Mutating an antibody against 3-hydroxyanthranilate 3,4-dioxygenase

Let us begin with an isoleucine. It sat on a strand of our target, 3-hydroxyanthranilate 3,4-dioxygenase, where both chains of an antibody Fv closed around it. All structures and binding changes here were computed, not measured.

The target: MSDTQIIRSAEFIASRAWGALDIANMNGITVRLHWTNQPYTWHINDGEEVFAVMDGEVEMHYRENGEEHIVRLKSGDIFYAGIGTEHVAHPCGEARILVIEKEDSV

The starting antibody: VH: EVQLVESGAEVKKPGSSVKVSCKASGGSFFTAVFSWVRQAPGQGLEWMGRIVVPEGKTRYAQKFQGRVTITADESTSTAYMELSSLRSEDTAVYYCARSSEGLSDTALAYWGQGTTVTVSS VL: QSALTQPASVSGSLGQSVTISCTGTSSDPEIIYIISWYQQHPGKAPNLMIYDTKRLSGVSNRFSGSKSGNTASLTISGLQAEDEADYYCSSLVRNRKIVFGGGTKLTVL

Computed backbone of the complex, before any changes:
């Protein structure tokens, strides 16, 4: 089986929101491409997360010092969430998101 | 308006398993995080594990790892907790609890009424 | 043993204020320190009162939460008889786990 893949993120669709294509596991760091047309759930990161919008747009809600913030992430934008970051992603229509994080984290 | 209704009390023998259901109504089941928390008679609250419904991801307290299985069924809006290899010290009230849609998944905003599980030899 | 330490009991007179502490191990990398507070009356399920320092909707303004360093505090002012209950703190622990403190029994004198 060839190790080389070309993944065209804008063409990815999953059977349910936040469904993922598993791209790689590099010594415990997972790289997954998600498709979604629904919000996720508010959660607190227990590990570091890189959240890169590959296609579409995402309205990211996050909390900092007890204040809630809203930022619009466009295709190509990257949201980094450190440990203890509360956030929830709201796709604007459909979005494809590359998530890089430690295995067993959220 | 979110309500959680758990299955009825159970009396079990050591070595058997129990599966408690938690039927949710109100709110969005898809965005929910369900935790299971138990309380032995006269004791404090003990978190057992949780499921994040959007991805079906589970996490279990180390104490229960290998004995507990938490699942969710979106078609029936029901979360389940199964505890195997029961012992007398598993006698407790078992609560399901659900996240709030506006708070983080660590905030257990809604609670079931509790299911008493008695393990006797 | 719990990574969050609460006193086993506290007491206060009607109309007074009490504070219940919840302290994590200093510099414990496992605890994220977003502390929630639950009230539990005998025979009933716990009820979420405070998330971090914010009071939930419907919770009396006599209840307030605060934190400083690795200690969170629940303060109940104007004590009433119905405040007599067990109180638990909880926090996120690394690897998507939750921990509860051991609980504090509040007695209203």
């Amino acid at each position: 089986m060839s190790d080389t893949q070309i993944i065209r993120s804008a063409e990815f669709i999953a059977s349910r929101a936040w469904g993922a294509l598993d791209i790689a596991n590099m010594n415990g760091i997972t790289v997954r491409l998600h498709w979604t047309n629904q919000p996720y759930t508010w959660h607190i990161n227990d590990g570091e997360e890189v959240f890169a919008v590959m296609d579409g747009e995402v309205e990211m809600h996050y909390r900092e010092n007890g204040e809630e913030h809203i930022v619009r992430l466009k295709s190509g934008d990257i949201f980094y969430a450190g440990i203890g970051t509360e956030h929830v992603a709201h796709p604007c229509g459909e979005a494809r998101i590359l998530v890089i994080e430690k295995e067993d984290s959220v | 308006e979110v309500q959680l209704v758990e299955s009825g009390a159970e009396v079990k023998k050591p070595g058997s398993s129990v599966k408690v259901s938690c039927k949710a109504s109100g709110g969005s089941f898809f965005t929910a995080v369900f935790s299971w928390v138990r309380q032995a008679p006269g004791q404090g609250l003990e978190w057992m594990g949780r499921i994040v419904v959007p991805e079906g991801k589970t996490r279990y307290a180390q104490k229960f790892q290998g004995r507990v299985t938490i699942t969710a069924d979106e078609s029936t809006s029901t979360a389940y907790m199964e505890l195997s290899s029961l012992r007398s010290e598993d006698t407790a009230v078992y609560y399901c609890a659900r996240s709030s849609e506006g708070l983080s998944d660590t905030a257990l905003a809604y609670w079931g009424q509790g299911t008493t599980v008695t393990v006797s030899s | 043993q719990s990574a969050l330490t609460q006193p086993a009991s506290v007491s206060g007179s009607l109309g007074q204020s009490v504070t219940i502490s919840c302290t994590g191990t200093s510099s414990d990398p496992e605890i994220i320190y977003i502390i929630s507070w639950y009230q539990q009356h005998p025979g009933k399920a716990p009820n979420l009162m405070i998330y971090d320092t914010k009071r939930l909707s419907g919770v009396s303004n006599r209840f307030s939460g605060s934190k400083s360093g690795n200690t969170a505090s629940l303060t109940i002012s104007g004590l009433q008889a119905e405040d007599e209950a067990d109180y638990y703190c909880s926090s996120l622990v690394r690897n998507r786990k939750i921990v509860f403190g051991g609980g504090t029994k509040l007695t209203v004198l």

Numbering runs sequentially along each chain, and antibody residues are marked heavy or light. That isoleucine, target Ile44, met CDR-H3, CDR-L1 and CDR-L3, while CDR-H2 reached target Arg16, Arg32 and Tyr40. This design was our first running best.

The first mutant carried heavy Val53Gln, in CDR-H2, where the valine's backbone had hydrogen-bonded to target Arg16. The predicted grip stayed about as it was, and the mutation was dropped. Glutamine only grazed Arg16, so that bond was perhaps dispensable.

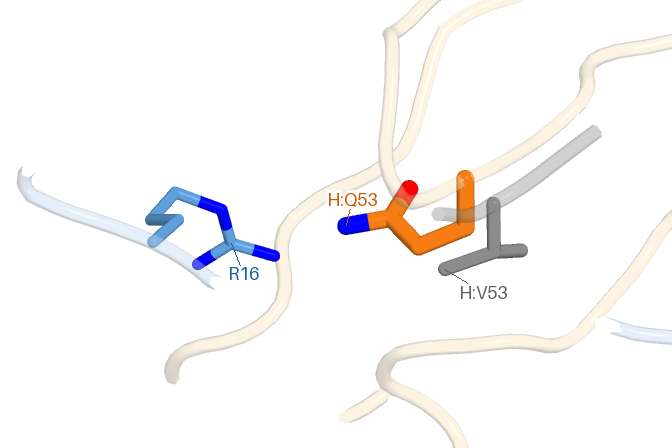
Heavy Val53Gln beside target Arg16, with the old side chain gray, the new one orange and the target blue. These views use one predicted model apiece and draw its polar contacts as dashes; some don't hold up in repeat predictions, and the text doesn't count them.

Heavy Ser104Pro changed a CDR-H3 serine lying against target His43, Ile44 and Glu86. Per the model, binding moved upward, making this the running best. Proline rested on target Trp42, Ile44 and Glu86, and neighboring heavy Asp105 gained a hydrogen bond to target Thr41, though hydrogen bonds elsewhere were lost. Proline restricts the backbone and may have steadied the loop.

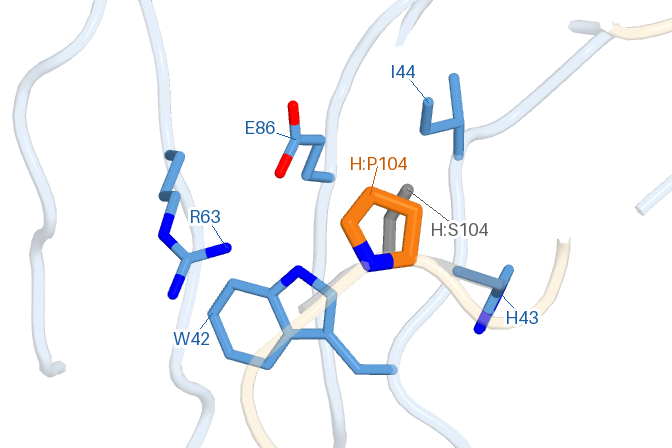
Heavy Ser104Pro with target Trp42, His43, Ile44, Arg63 and Glu86.

Next came heavy Gly56Leu + light Pro29Val. The CDR-H2 glycine had brushed target Arg16, and the CDR-L1 proline had no lasting contact. This mutant's predicted hold was stronger, and both mutations were carried forward. Leucine settled against Arg16, while valine stayed clear of the target. Arginine's long hydrocarbon stem makes a plausible partner for leucine, but neither mutation was tested alone.

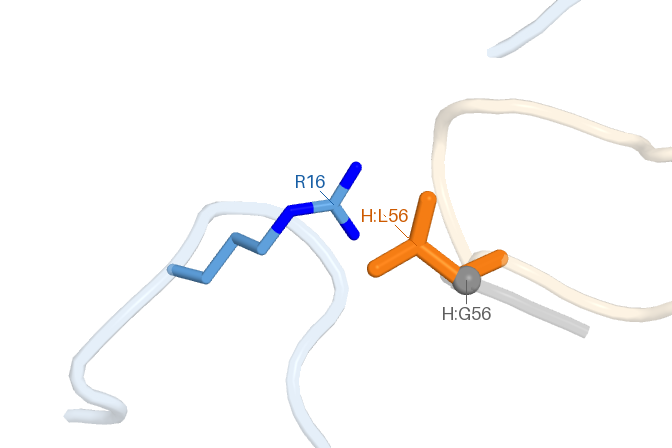
Heavy Gly56Leu beside target Arg16.

The antibody was then altered by heavy Ser99Asn + light Lys54Asn + light Arg96Asn. The CDR-H3 serine had no regular partner, the CDR-L2 lysine skimmed target Gly66, and the CDR-L3 arginine touched target Asp46 and Val106. The modelled grip hardly changed, so the running best stood. Heavy Asn99 hydrogen-bonded to target Thr41, light Asn54 fell out of contact, and light Asn96 kept the backbone bond to Asp46 but no longer leaned on it. Gains and losses may have cancelled.

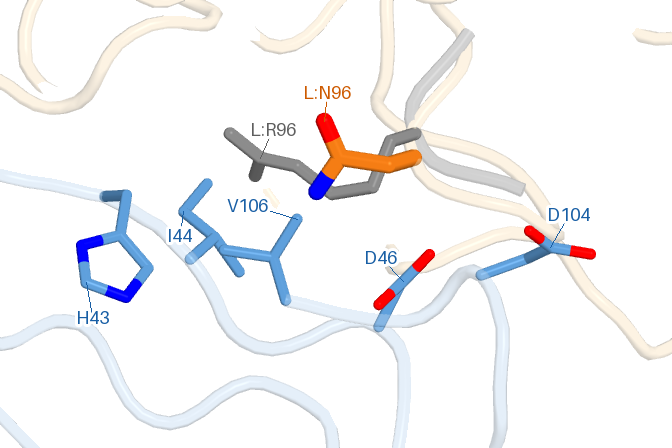
Light Arg96Asn with target His43, Ile44, Asp46, Asp104 and Val106.

Light Ile34Val shortened a CDR-L1 side chain resting on target Ile44. Computed binding moved neither up nor down, and isoleucine stayed. Valine still reached Ile44, suggesting that the extra carbon added little.

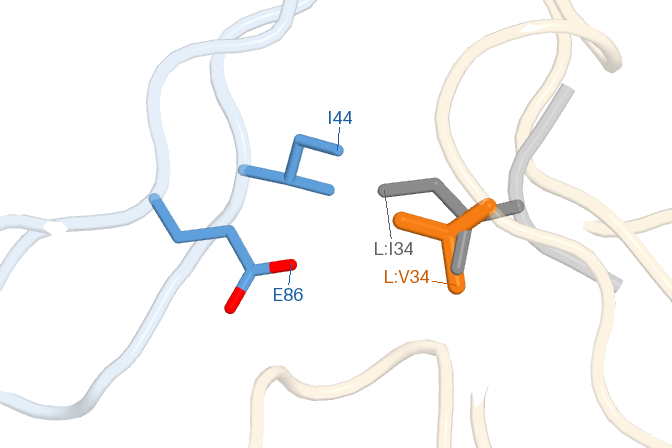
Light Ile34Val with target Ile44 and Glu86.

Heavy Thr31Phe replaced a CDR-H1 threonine that lay against target Pro39 and Tyr40, its backbone bonded to target Thr41. The predicted hold was far weaker, and the mutant was discarded. The antibody could not be placed with confidence, leaving no contacts to interpret. A large, rigid ring may have fitted poorly against this target loop.

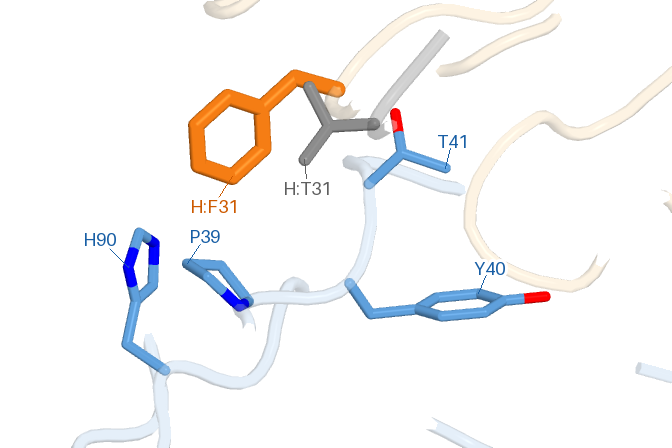
Heavy Thr31Phe with target Pro39, Tyr40, Thr41 and His90.

Heavy Pro104Tyr exchanged the CDR-H3 proline, by now seated on target His43, Ile44 and Glu86. The modelled grip loosened, so proline remained. Tyrosine kept only Glu86, and light Tyr51 lost its own contact with that glutamate. The bulkier residue probably disturbed a spot shared by both chains, besides freeing the backbone.

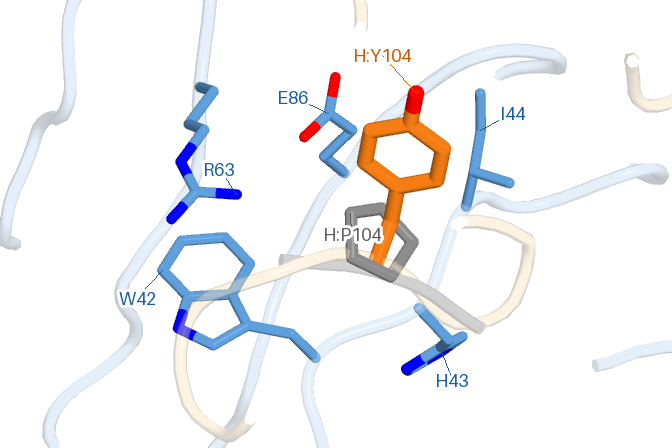
Heavy Pro104Tyr with target Trp42, His43, Ile44, Arg63 and Glu86.

That brings us to light Tyr51Ala + light Asn95Arg. The framework tyrosine had leaned on target Glu86 and hydrogen-bonded to it, while the CDR-L3 asparagine grazed target Asp46 and Asp104. Per the model, binding moved downward, and neither mutation was kept. Alanine lost touch with the target, whereas arginine made a backbone bond to Asp46 and a salt bridge with Asp104. Losing the tyrosine may have outweighed those gains, although heavy-chain contacts shifted too.

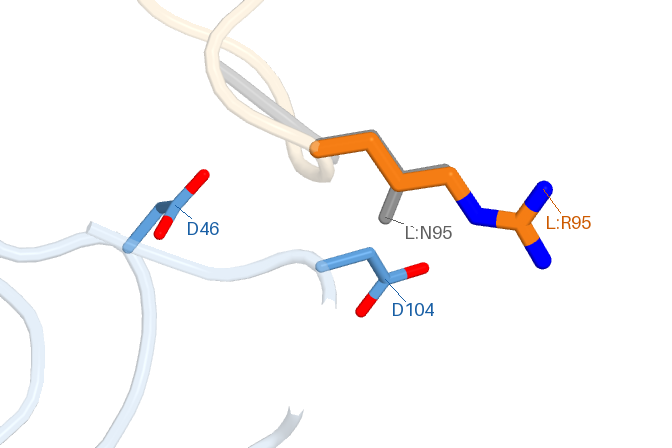
Light Asn95Arg with target Asp46 and Asp104.

Heavy Ser99Asn + light Asn95Gly + light Arg96Asn revisited the unengaged CDR-H3 serine, the asparagine near target Asp46 and Asp104, and the arginine on target Asp46 and Val106. The predicted hold was stronger, and this became the running best. Light Gly95 and light Asn96 both made backbone bonds to Asp46, while heavy Asn99 merely brushed target Thr41 and Trp42. Glycine's flexibility may have helped CDR-L3 fit. Notice, though, that this mutant differed from the earlier triple both in adding glycine and in keeping light Lys54.

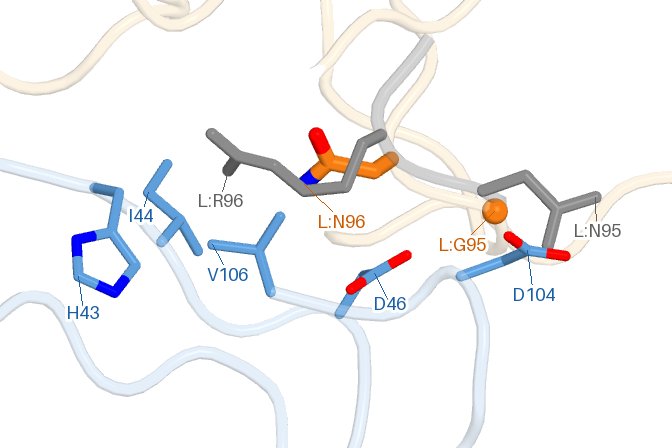
Light Arg96Asn + light Asn95Gly with target His43, Ile44, Asp46, Asp104 and Val106.

Heavy Thr31Arg + heavy Gly102Asp altered CDR-H1 and CDR-H3 residues whose backbones bonded to target Thr41 and Arg63, respectively. The computed grip tightened, and both were carried forward. Those bonds survived, and the new arginine also lay along target Pro39 and hydrogen-bonded to the backbone of target Tyr40. Being flexible, it may have fitted where phenylalanine could not. Aspartate might have complemented the charge of Arg63, but no salt bridge appeared, and the credit could not be divided.

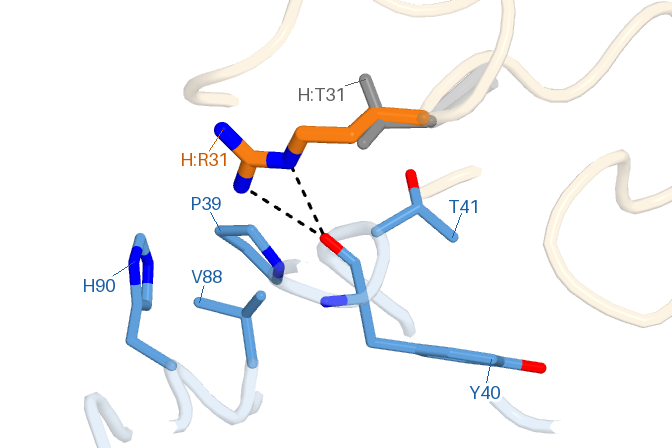
Heavy Thr31Arg with target Pro39, Tyr40, Thr41, Val88 and His90.

Now consider heavy Pro54Gly + heavy Asp105Asn + light Tyr51Asn. The CDR-H2 proline had touched target Arg16, Tyr40 and Thr41, the CDR-H3 aspartate target Trp42 and His43, and the tyrosine target Glu86. Modelled binding moved downward, and the running best stood. Glycine retained only the backbone bond to Arg16, heavy Asn105 added a hydrogen bond to Thr41, and light Asn51 no longer reached Glu86. Either lost ring could have been responsible.

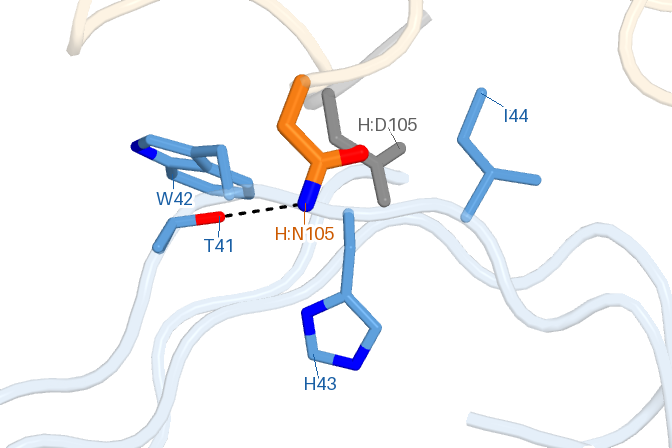
Heavy Asp105Asn with target Thr41, Trp42, His43 and Ile44.

Light Glu30Arg + light Ile32Gly + light Tyr33Leu all fell in CDR-L1. Of these, only the isoleucine had steadily touched the target, at Asp46 and Ile83. The predicted hold was essentially unchanged, and none was kept. No new residue made lasting contact, and heavy Asp105 let go of target Trp42 and His43. The contacts did not explain why this cost so little.

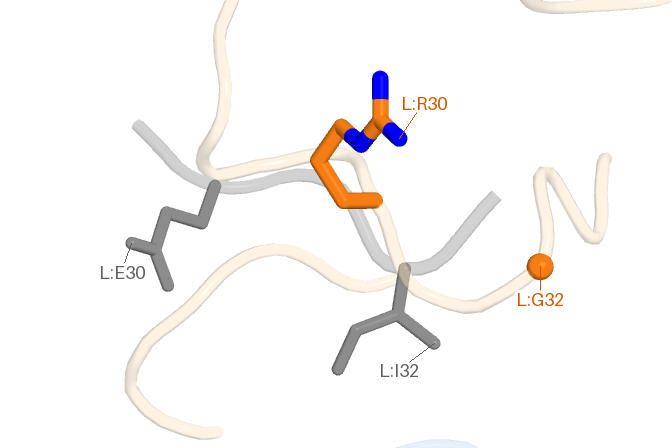
Light Ile32Gly + light Glu30Arg, with the old antibody laid onto the new pose and no target residue near enough to draw.

Heavy Val52Ile + heavy Lys57Leu + light Tyr33Leu came next. In CDR-H2, the valine had skimmed target Tyr40 and Thr41, and the lysine sat near the like charge of target Arg32. The tyrosine had no partner. The modelled grip stayed much the same, and the mutant was set aside. Isoleucine reached target Val106, heavy Leu57 grazed it, and light Leu33 remained unengaged. Any relief from repulsion may have been offset by lost light-chain contacts with target Gly66 and Asp46.

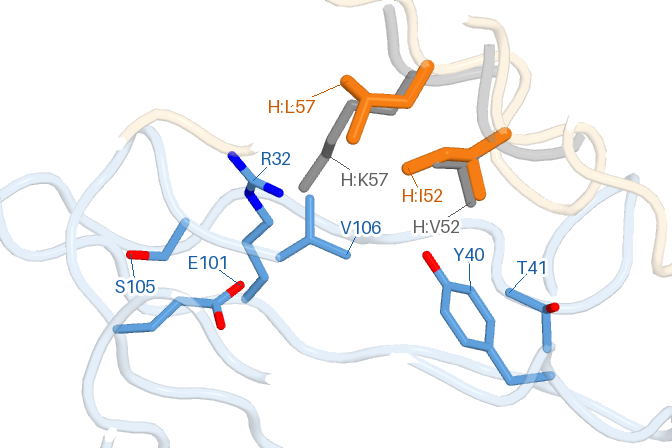
Heavy Val52Ile + heavy Lys57Leu with target Arg32, Tyr40, Thr41, Glu101, Ser105 and Val106.

Heavy Arg31His + heavy Val52Tyr + heavy Leu103Gln replaced the arginine spanning target Pro39 to Thr41, that same valine, and a CDR-H3 leucine brushing target Trp42 and Arg63. Predicted binding moved downward, and all were dropped. Histidine hydrogen-bonded to the target backbone at Pro39 instead of Tyr40, tyrosine met target Val106, and glutamine scarcely reached Trp42. The light chain again lost contacts with target Gly66 and Asp46. A ring at heavy position 31 was once more a suspect, though not the only one.

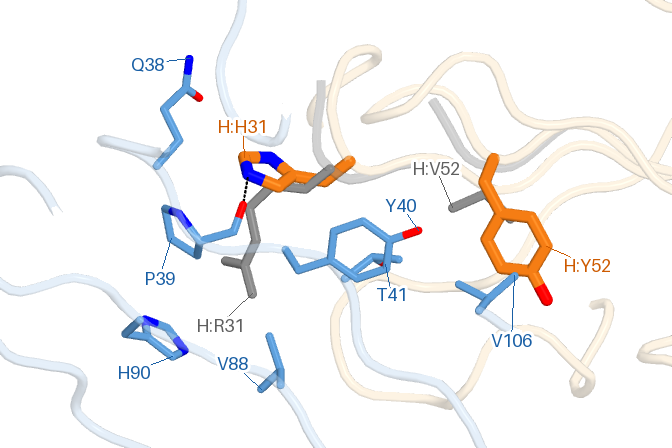
Heavy Arg31His + heavy Val52Tyr with target residues including Pro39, Tyr40, Thr41 and Val106.

Heavy Val52Ile + light Glu30Arg changed the valine near target Tyr40 and Thr41 and the unengaged CDR-L1 glutamate. The computed hold was about the same, and the running best stayed. Isoleucine again met target Val106 and the new arginine found no partner, while light Arg94 lost target Asp46. Contacts seemed to have been traded without net gain.

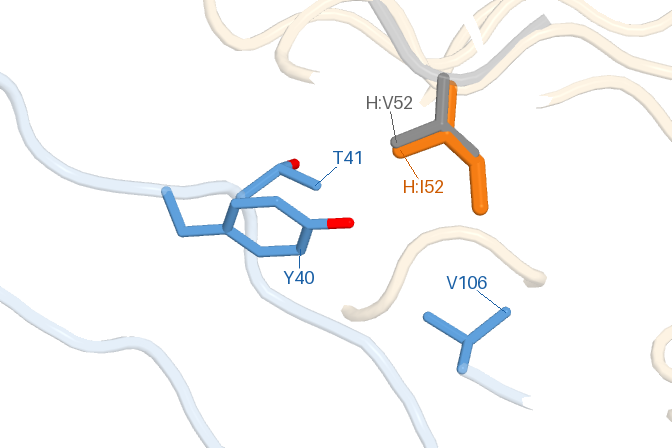
Heavy Val52Ile with target Tyr40, Thr41 and Val106.

The overall best therefore combined heavy Thr31Arg + Gly56Leu + Ser99Asn + Gly102Asp + Ser104Pro with light Pro29Val + Asn95Gly + Arg96Asn. It was predicted to bind far better than the start, through a confidently modelled interface.

Its sequence: VH: EVQLVESGAEVKKPGSSVKVSCKASGGSFFRAVFSWVRQAPGQGLEWMGRIVVPELKTRYAQKFQGRVTITADESTSTAYMELSSLRSEDTAVYYCARNSEDLPDTALAYWGQGTTVTVSS VL: QSALTQPASVSGSLGQSVTISCTGTSSDVEIIYIISWYQQHPGKAPNLMIYDTKRLSGVSNRFSGSKSGNTASLTISGLQAEDEADYYCSSLVRGNKIVFGGGTKLTVL

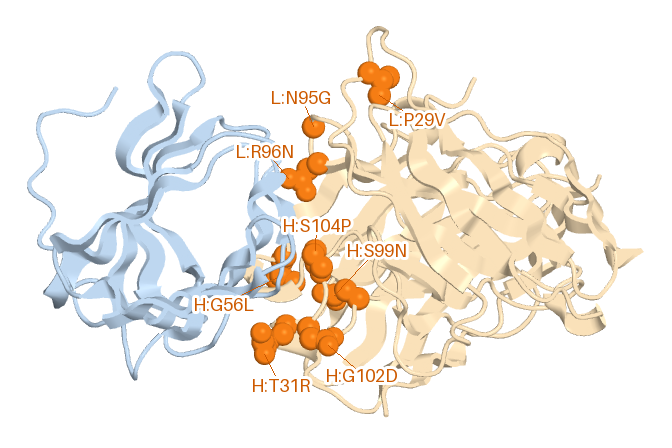
The whole final complex, with the target pale blue, the antibody pale orange and the changed side chains as orange spheres.

So what did this target want? Around target His43, Ile44 and Glu86, the predictions favored a compact proline at heavy 104, the only improvement isolated to one mutation, supported by tyrosine at light 51 and isoleucine or valine at light 34. Along target Pro39 to Thr41, the favored designs had a flexible arginine at heavy 31 and proline at heavy 54, with heavy Phe30 against target Trp18. They offered heavy Leu56 and heavy Glu74 to target Arg16, heavy Glu55 to target Arg32, and the backbones of light Gly95 and light Asn96 to target Asp46.

The predictions argued against phenylalanine at heavy 31 and tyrosine at heavy 104 and, less certainly, against removing light Tyr51. Mutants that enlarged heavy Val52 or reworked light positions 30, 32 and 33 brought no predicted gain.